Side-chain swaps in a nanobody against a class IV aminotransferase

The target was a class IV aminotransferase from Actinomycetota.

Target sequence: MLPRTEIDGHAPSAAEVLPAALVNYGHVTVMQVRDRAVRGLDLHLSRLDAANRELFGSGLDGERVRDHIRHALGDTADATVRVTVFRGAESDDVSVMVTVRPPEEAARTPQKLRSVVYLRPVPHIKHTGTFAQIHYGRAAEREGFDDALLVDHEGVVSEAGIANVLCHDGDTFVWPDAPALPGITMRLLDRAGLGARRRTVRLADLPSFAAVFVTNSRGVSPVGRVDDRTVPQNPEIAERLVGLYESIPWDPL

Starting nanobody, numbered sequentially along the chain: EVQLVESGGGLVQPGGSLRLSCAASGRKSSIYLIAWYRQAPGKGRELVAGIFSKKFTFYADSVKGRFTISRDNAKNTLYLQMNSLRPEDTAVYYCAAIIRRRAKDGSSLYYYRHYWGQGTLVTVSS

Predicted structure:
């Protein structure tokens, strides 16, 4: 029965969950599971290990994480899996929490983004300090948008609230050259040969790109609007991106 | 159902060349794209090169400029020409078709699945 949550391979007690509820100091990864396989399993595990070393002073064993994911999935073949790592109440070691939810897909409709002046603290870590992303995301939704677009006070684009931003200038793909989470989908696309450059992307320039997309664990989605301005759609560029993304192999858990 | 059979693997010295073939048979009408993958010992499968639609090919950064993907529609065969081979190209090479199907539940969603061949071993060593 979904949703389902385990900590370290068992149904959690209230005492085990309480530290995560009271203290927002930990790190996360989110992945789509299909037929008990994942895109970019190696990248997910390496990112968890690196974040664990930075936040808690020790690595996180990838096989431990895989075992916990497999156990929490049980007989479920298709799912959204969230791994949350935090320090437990009675140990110098971390707790590995796995939440299993129904599978999700990237939106097919062009997304609408509402800009906000905000940069994530410690942006290279997917950490649990998500108040601002939730707050700005909800504000965007109340205004009829799908997500927030994070910019600095000079209008330099970094990322969306729950996604990376990917542009195409007519010749090549472009990732914003600003502090942001190096998302697993972003890293997978680069590894697969996307051929993207890093370049400063400004909010004011977004309508001048041939296409704009967001990427996250669900996949890739086109962007059709930023604030009050329409962003161009390019079906041929979108088809190239979808083709590359869908060619990325699934790794057995 | 689609069936894929790879051939052309073997032992080759660094700097050498090989040409891999992937013969496709069976139900091919739903193929969205066909691609070559490889798996080195102890690693996951990685995408090497692919052809989708009429006009678009792509290559992993690690093989760009050295490998060329091509297709012979009359023979229903996909080729991978591998030049300037290096020891790090040693792997089992797989051909896969990505099949796109519309969900049966009346939704407008698509789902995508890989259908794999059995693989052909390429060893690059002195």
């Amino acid at each position: 029965m979904l949703p389902r949550t385990e900590i370290d391979g068992h149904a959690p007690s209230a005492a085990e969950v309480l530290p995560a509820a009271l203290v927002n100091y930990g790190h996360v990864t989110v992945m789509q599971v299909r037929d008990r396989a994942v895109r970019g399993l190696d990248l997910h595990l390496s990112r968890l290990d690196a974040a664990n070393r930075e936040l808690f002073g020790s690595g996180l064993d990838g096989e431990r994480v895989r075992d916990h994911i497999r156990h929490a999935l049980g007989d479920t073949a298709d799912a959204t899996v969230r791994v949350t790592v935090f320090r437990g109440a009675e140990s110098d070691d971390v707790s590995v929490m796995v939440t299993v939810r129904p599978p999700e897909e990237a939106a097919r409709t062009p997304q609408k983004l509402r800009s906000v002046v905000y940069l994530r603290p410690v942006p290279h870590i997917k950490h649990t300090g998500t108040f601002a992303q939730i707050h700005y995301g909800r504000a965007a939704e109340r205004e009829g948008f799908d997500d927030a677009l994070l910019v600095d006070h000079e209008g330099v684009v970094s990322e969306a609230g729950i996604a990376n931003v990917l542009c195409h200038d007519g010749d090549t793909f472009v990732w914003p050259d600003a502090p942001a989470l190096p998302g697993i989908t972003m890293r997978l696309l680069d590894r697969a040969g996307l051929g993207a450059r890093r370049r400063t992307v400004r909010l004011a320039d977004l309508p001048s790109f041939a296409a704009v997309f967001v990427t996250n664990s669900r996949g890739v989605s086109p962007v059709g609007r930023v604030d009050d301005r329409t962003v161009p759609q390019n079906p041929e560029i979108a088809e190239r991106l979808v083709g590359l993304y869908e060619s990325i192999p699934w790794d057995p858990l | 159902e689609v069936q894929l059979v790879e051939s052309g693997g073997g032992l080759v010295q660094p700097g050498g060349s090989l040409r891999l073939s992937c013969a496709a048979s069976g139900r091919k009408s739903s193929i969205y794209l066909i691609a070559w993958y490889r798996q080195a010992p102890g690693k996951g499968r990685e995408l090497v090169a692919g052809i989708f639609s009429k006009k678009f090919t792509f290559y992993a950064d690690s093989v760009k400029g050295r490998f060329t993907i091509s297709r012979d529609n009359a023979k229903n065969t996909l080729y991978l020409q591998m030049n300037s081979l290096r020891p790090e190209d040693t792997a089992v090479y797989y051909c896969a078709a990505i099949i796109r199907r519309r969900a049966k539940d009346g939704s407008s969603l698509y789902y995508y699945r890989h259908y794999w061949g059995q693989g052909t071993l390429v060893t690059v060593s002195s």

All structures and outcomes were computed rather than measured, with each effect judged by comparing modelled interfaces.

The first variant, L33→V + F56→W + H114→K, had much lower predicted affinity than the starting nanobody. In CDR1, V33 lay against target G243 as leucine had, and in CDR2, W56 kept the contact with target R240. In CDR3, H114 had hydrogen-bonded to the backbone of target S247, whereas lysine only grazed that region. This loss may have outweighed new contacts elsewhere, including a salt bridge from binder R100 to target E239.

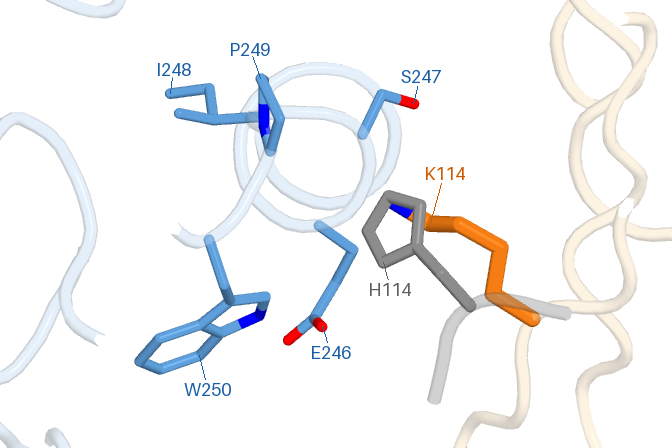
H114→K beside target E246 to W250, with the old side chain gray, the new one orange and target residues blue. Here and below, any dashes link polar atoms that lie close in one sampled model; the text follows the consensus of the predictions, so the two can differ.

With F56→S + Y59→F + Y112→V, computed binding went down sharply from the start. Binder F56 had rested on target R240 and Y112, in CDR3, on target E246, while Y59 in CDR2 was peripheral. The variant could not be placed reliably, so its contacts were unknown. Removing two interface rings at once may have cost too much contact surface.

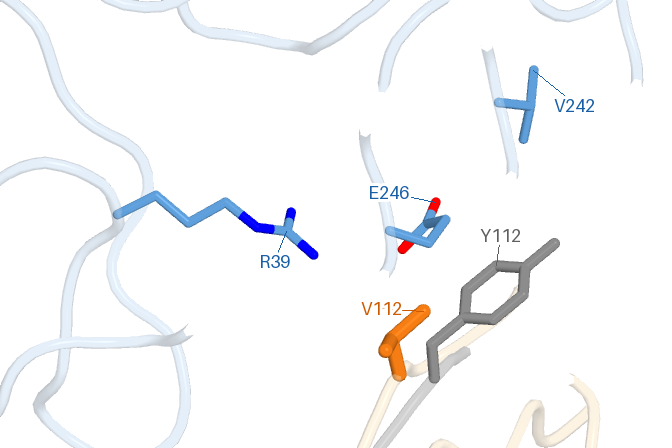
Y112→V with target R39, V242 and E246.

S108→Y + Y112→H, both in CDR3, greatly reduced predicted binding as well. Binder S108 had made no lasting contact, so the swaps added bulk at an unused position and shrank the ring that met target E246. No dependable binding orientation emerged to show which mattered.

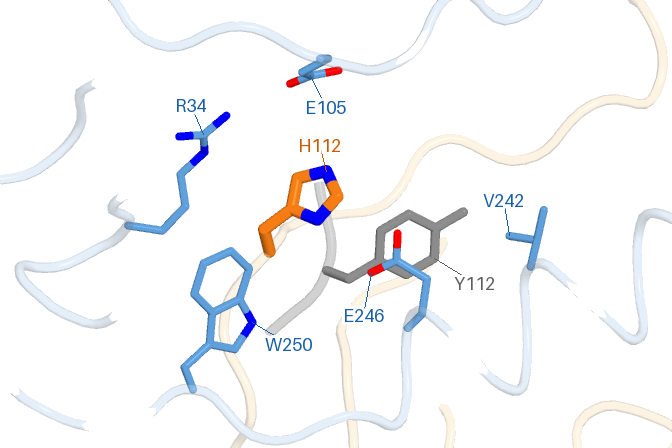
Y112→H among target R34, E105, V242, E246 and W250.

The predicted effect of F56→D + Y112→H, again made on the starting nanobody, was strongly negative. Aspartate could in principle pair with target R240, but it lacks the broad face that phenylalanine had laid against that residue. The modelled complex was too uncertain to reveal any such pairing.

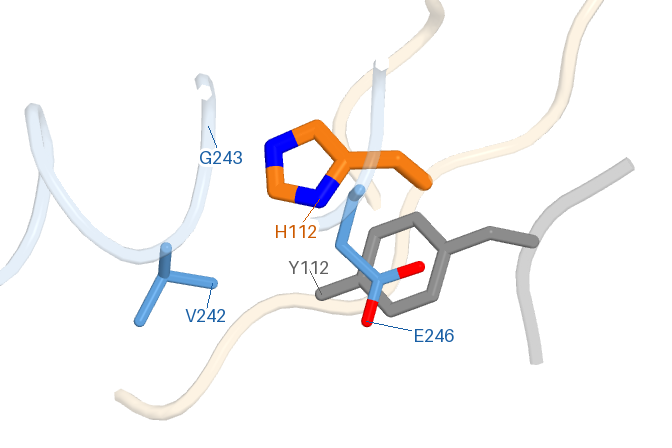
Y112→H near target V242, G243 and E246.

Y32→F + K54→D + F56→W improved predicted binding, and this variant became the working design. In CDR1, F32 touched target V242 as well as G243, plausibly because a ring without a hydroxyl suited that nonpolar patch. The larger W56 reached target L244 besides R240, while binder position 54 in CDR2 had no stable partner before or after. Elsewhere, binder R100 formed a salt bridge with target E239, and binder D61 made a backbone hydrogen bond with target R191, although binder H114 lost its bond to target S247. No single swap could be credited, and W56 had also appeared in the unfavorable first variant.

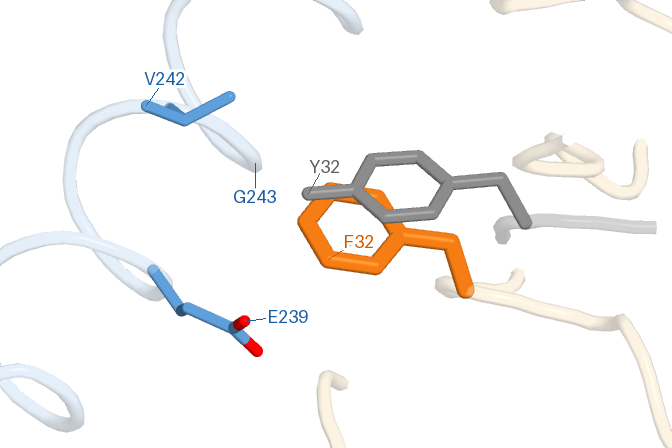
Y32→F with target E239, V242 and G243.

Predicted affinity was far lower for W56→S + R100→K + Y112→F than for the working design. Serine hardly reached target R240 and no longer met L244. In CDR3, K100 preserved the salt bridge to target E239, and F112 kept target E246 while adding V242. Since those two conservative swaps held their contacts, losing the tryptophan was the likeliest cause.

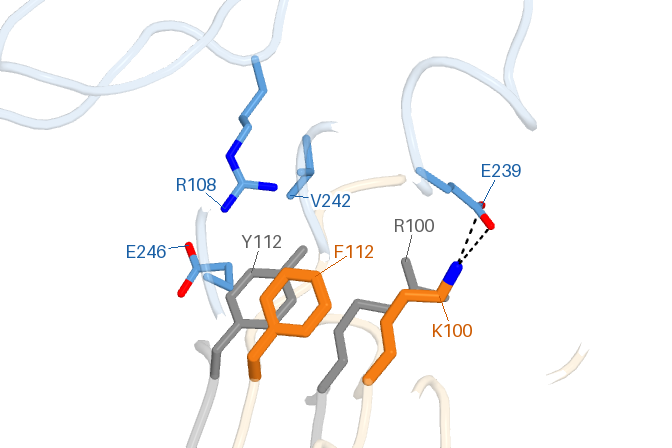
Y112→F and R100→K with target R108, E239, V242 and E246.

With L109→Q + H114→F in CDR3, computed binding went up, and both swaps joined the working design. Binder H114 had by now only brushed target E246, whereas phenylalanine settled against target S247 and W250. Binder residue 109 traded target R108 for E105, and binder L33 gained contact with target S247. A nonpolar ring may have filled the space at 114 better than histidine, though the glutamine could also have contributed.

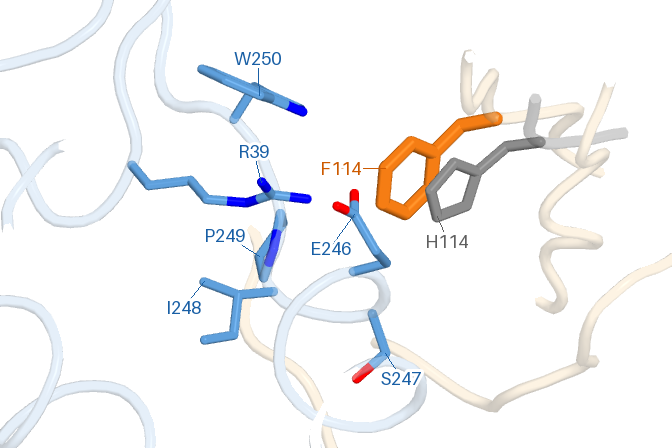
H114→F beside target R39 and E246 to W250.

F52→V + Y110→F + Y112→G left predicted binding essentially unchanged and was not kept. In CDR2, valine touched target G243 in place of E239 and R240. In CDR3, F110 loosened its contact with target R108, and G112 gave up target E246. New contacts from binder S53 to target E239 and from binder I98 to target E246 may have compensated. A ring at 112 was therefore dispensable in this setting.

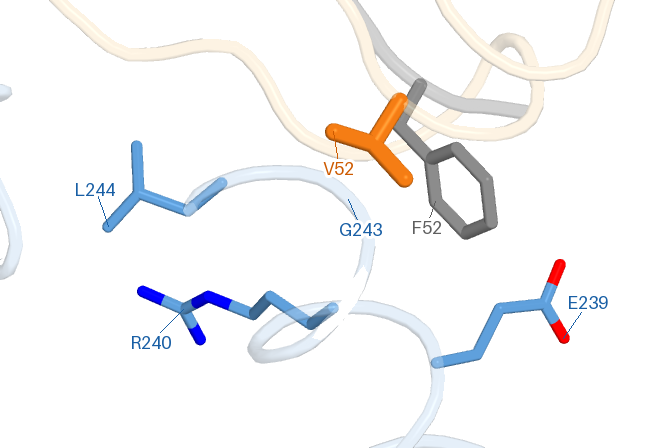
F52→V with target E239, R240, G243 and L244.

For F32→I + R100→Y, the predicted effect was large and negative. Isoleucine touched target E239 instead of the V242 and G243 patch that phenylalanine had covered. Tyrosine hydrogen-bonded to target E239 but could not replace arginine's positive charge. Binder L33 and framework Y37 also lost packing contacts, and a new salt bridge from binder D54 to target R240 apparently did not make up the difference.

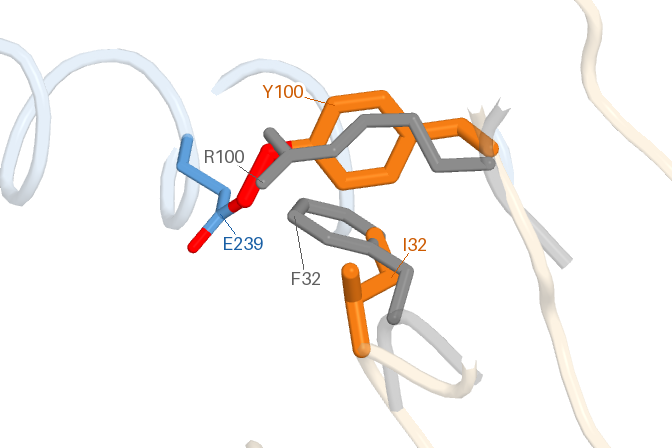
F32→I and R100→Y near target E239, with the old binder laid onto the new pose.

Computed binding fell steeply with F58→H + Y110→P + F114→M. In CDR2, F58 had lain across target L244 and S247; histidine kept L244, touched G193 and hydrogen-bonded to the A192 backbone, but left S247. Binder M114 retained target S247 without W250, and binder P110 still met target R108, although proline may have constrained the loop. Binder L47, F52 and W56 also lost contacts, suggesting that the new hydrogen bond did not pay for looser packing.

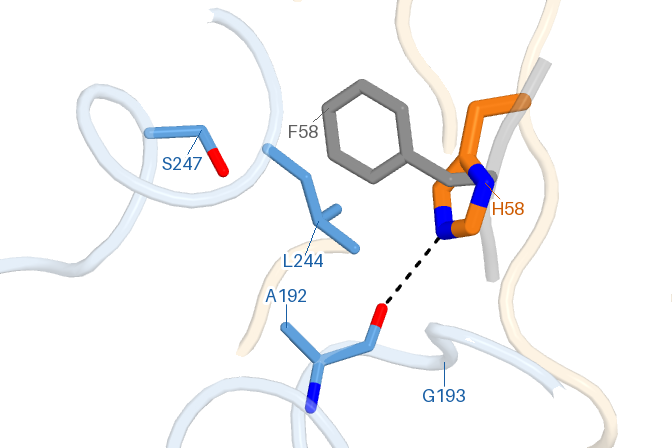
F58→H among target A192, G193, L244 and S247.

L33→V + F52→L gave higher predicted affinity and was carried into the working design. Valine kept target G243 while releasing S247, and leucine met target R240 and G243 where phenylalanine had met E239 and R240. Smaller nonpolar groups may have fitted more comfortably against the target helix at this glycine, but the contacts alone did not explain the gain. V33 had also been in the first variant, a reminder that a poor combination need not rule out each of its swaps.

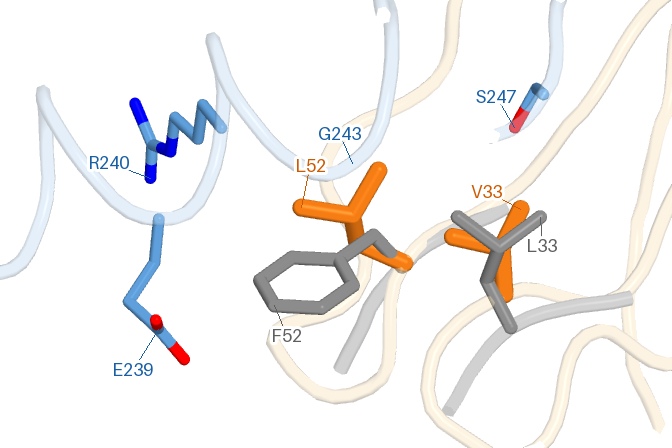
F52→L and L33→V with target E239, R240, G243 and S247.

Predicted binding was greatly reduced by F58→N + Y112→K. The swaps replaced the ring over target L244 and S247 with a small polar group, and the ring on target E246 with a flexible cation. No trustworthy arrangement was found, so there was no evidence that lysine paired with the glutamate. Because glycine had been tolerated at binder position 112, suspicion fell more on 58, although lysine may have carried its own penalty.

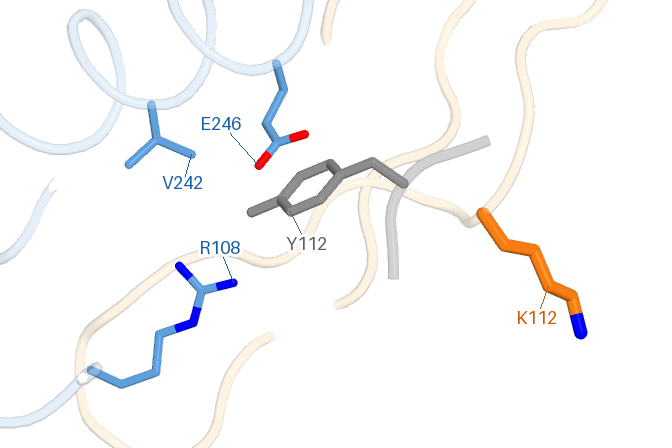
Y112→K near target R108, V242 and E246, with the variant laid onto the earlier design's pose.

L52→Q + D54→Y + F114→T lowered predicted affinity by a wide margin. In the working design, binder D54 now formed a salt bridge with target R240, and binder F114 rested on target S247. Neither replacement held a consistent contact. Glutamine hydrogen-bonded to the backbone of target E239 and stayed on G243, but the nanobody shifted on the target, perhaps because it had lost both a charge pair and a ring.

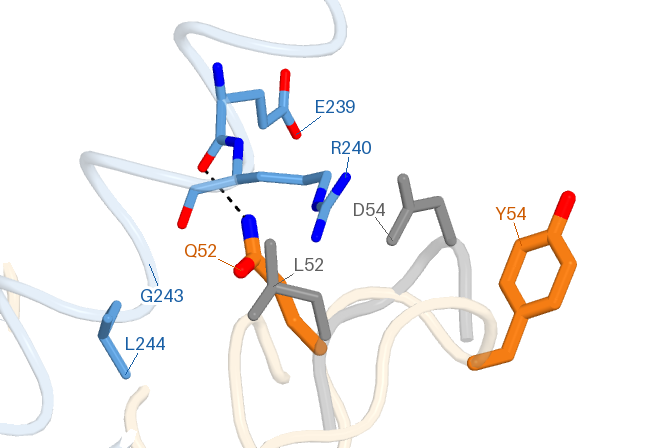
L52→Q and D54→Y with target E239, R240, G243 and L244.

The predicted effect of F32→L + L52→T + Y59→F was about neutral, so the working design stood. Binder L32 still covered target V242 and G243, which isoleucine had not. Binder T52 only skimmed target R240, and binder residue 59 remained marginal beside target A192 and G193. Added contacts from binder D54, W56 and F58 may have offset binder F114 parting from target S247.

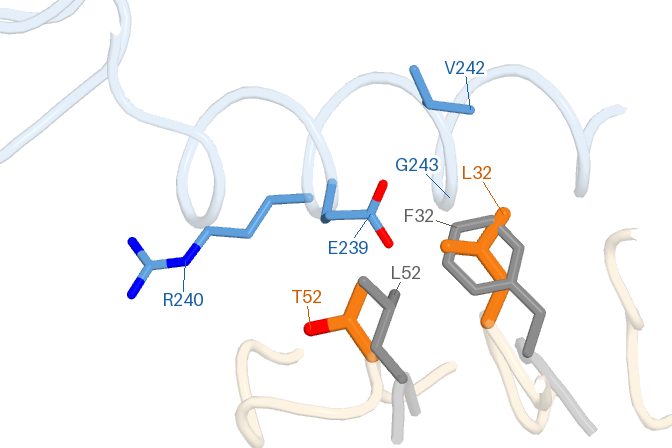
F32→L and L52→T with target E239, R240, V242 and G243.

The best design overall carried Y32→F + L33→V + F52→L + K54→D + F56→W + L109→Q + H114→F. Its predicted affinity was far higher than that of the start, and its interface was modelled with confidence.

Final sequence: EVQLVESGGGLVQPGGSLRLSCAASGRKSSIFVIAWYRQAPGKGRELVAGILSDKWTFYADSVKGRFTISRDNAKNTLYLQMNSLRPEDTAVYYCAAIIRRRAKDGSSQYYYRFYWGQGTLVTVSS

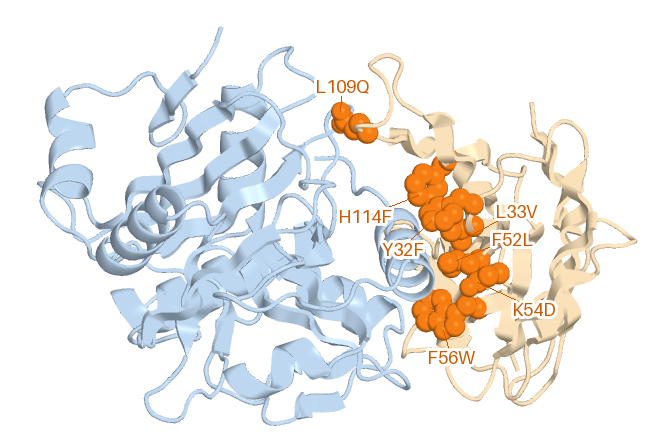
The whole final complex, with the target pale blue, the binder pale orange and side chains that differ from the start as orange spheres.

The predictions favored a binder that covered the target's E239 to S247 helix with nonpolar side chains and matched its exposed charges. That meant phenylalanine or leucine at binder position 32 over target V242 and G243, with modest aliphatic groups at 33 and the fairly tolerant 52. It also meant aromatic rings at binder positions 56, 58 and 114, along target R240, L244 and S247. Binder D54 and R100 supplied opposite charges for target R240 and E239, while the unaltered framework residues Y37 and L47 flanked target S247.

The predictions disfavored variants with small or polar residues at binder positions 56 or 58, nonaromatic residues at 114, or tyrosine in place of the charges at 54 or 100. Tyrosine remained the safest choice at 112, though not an essential one. Since every variant combined swaps, these preferences were inferences from recurring patterns rather than isolated effects.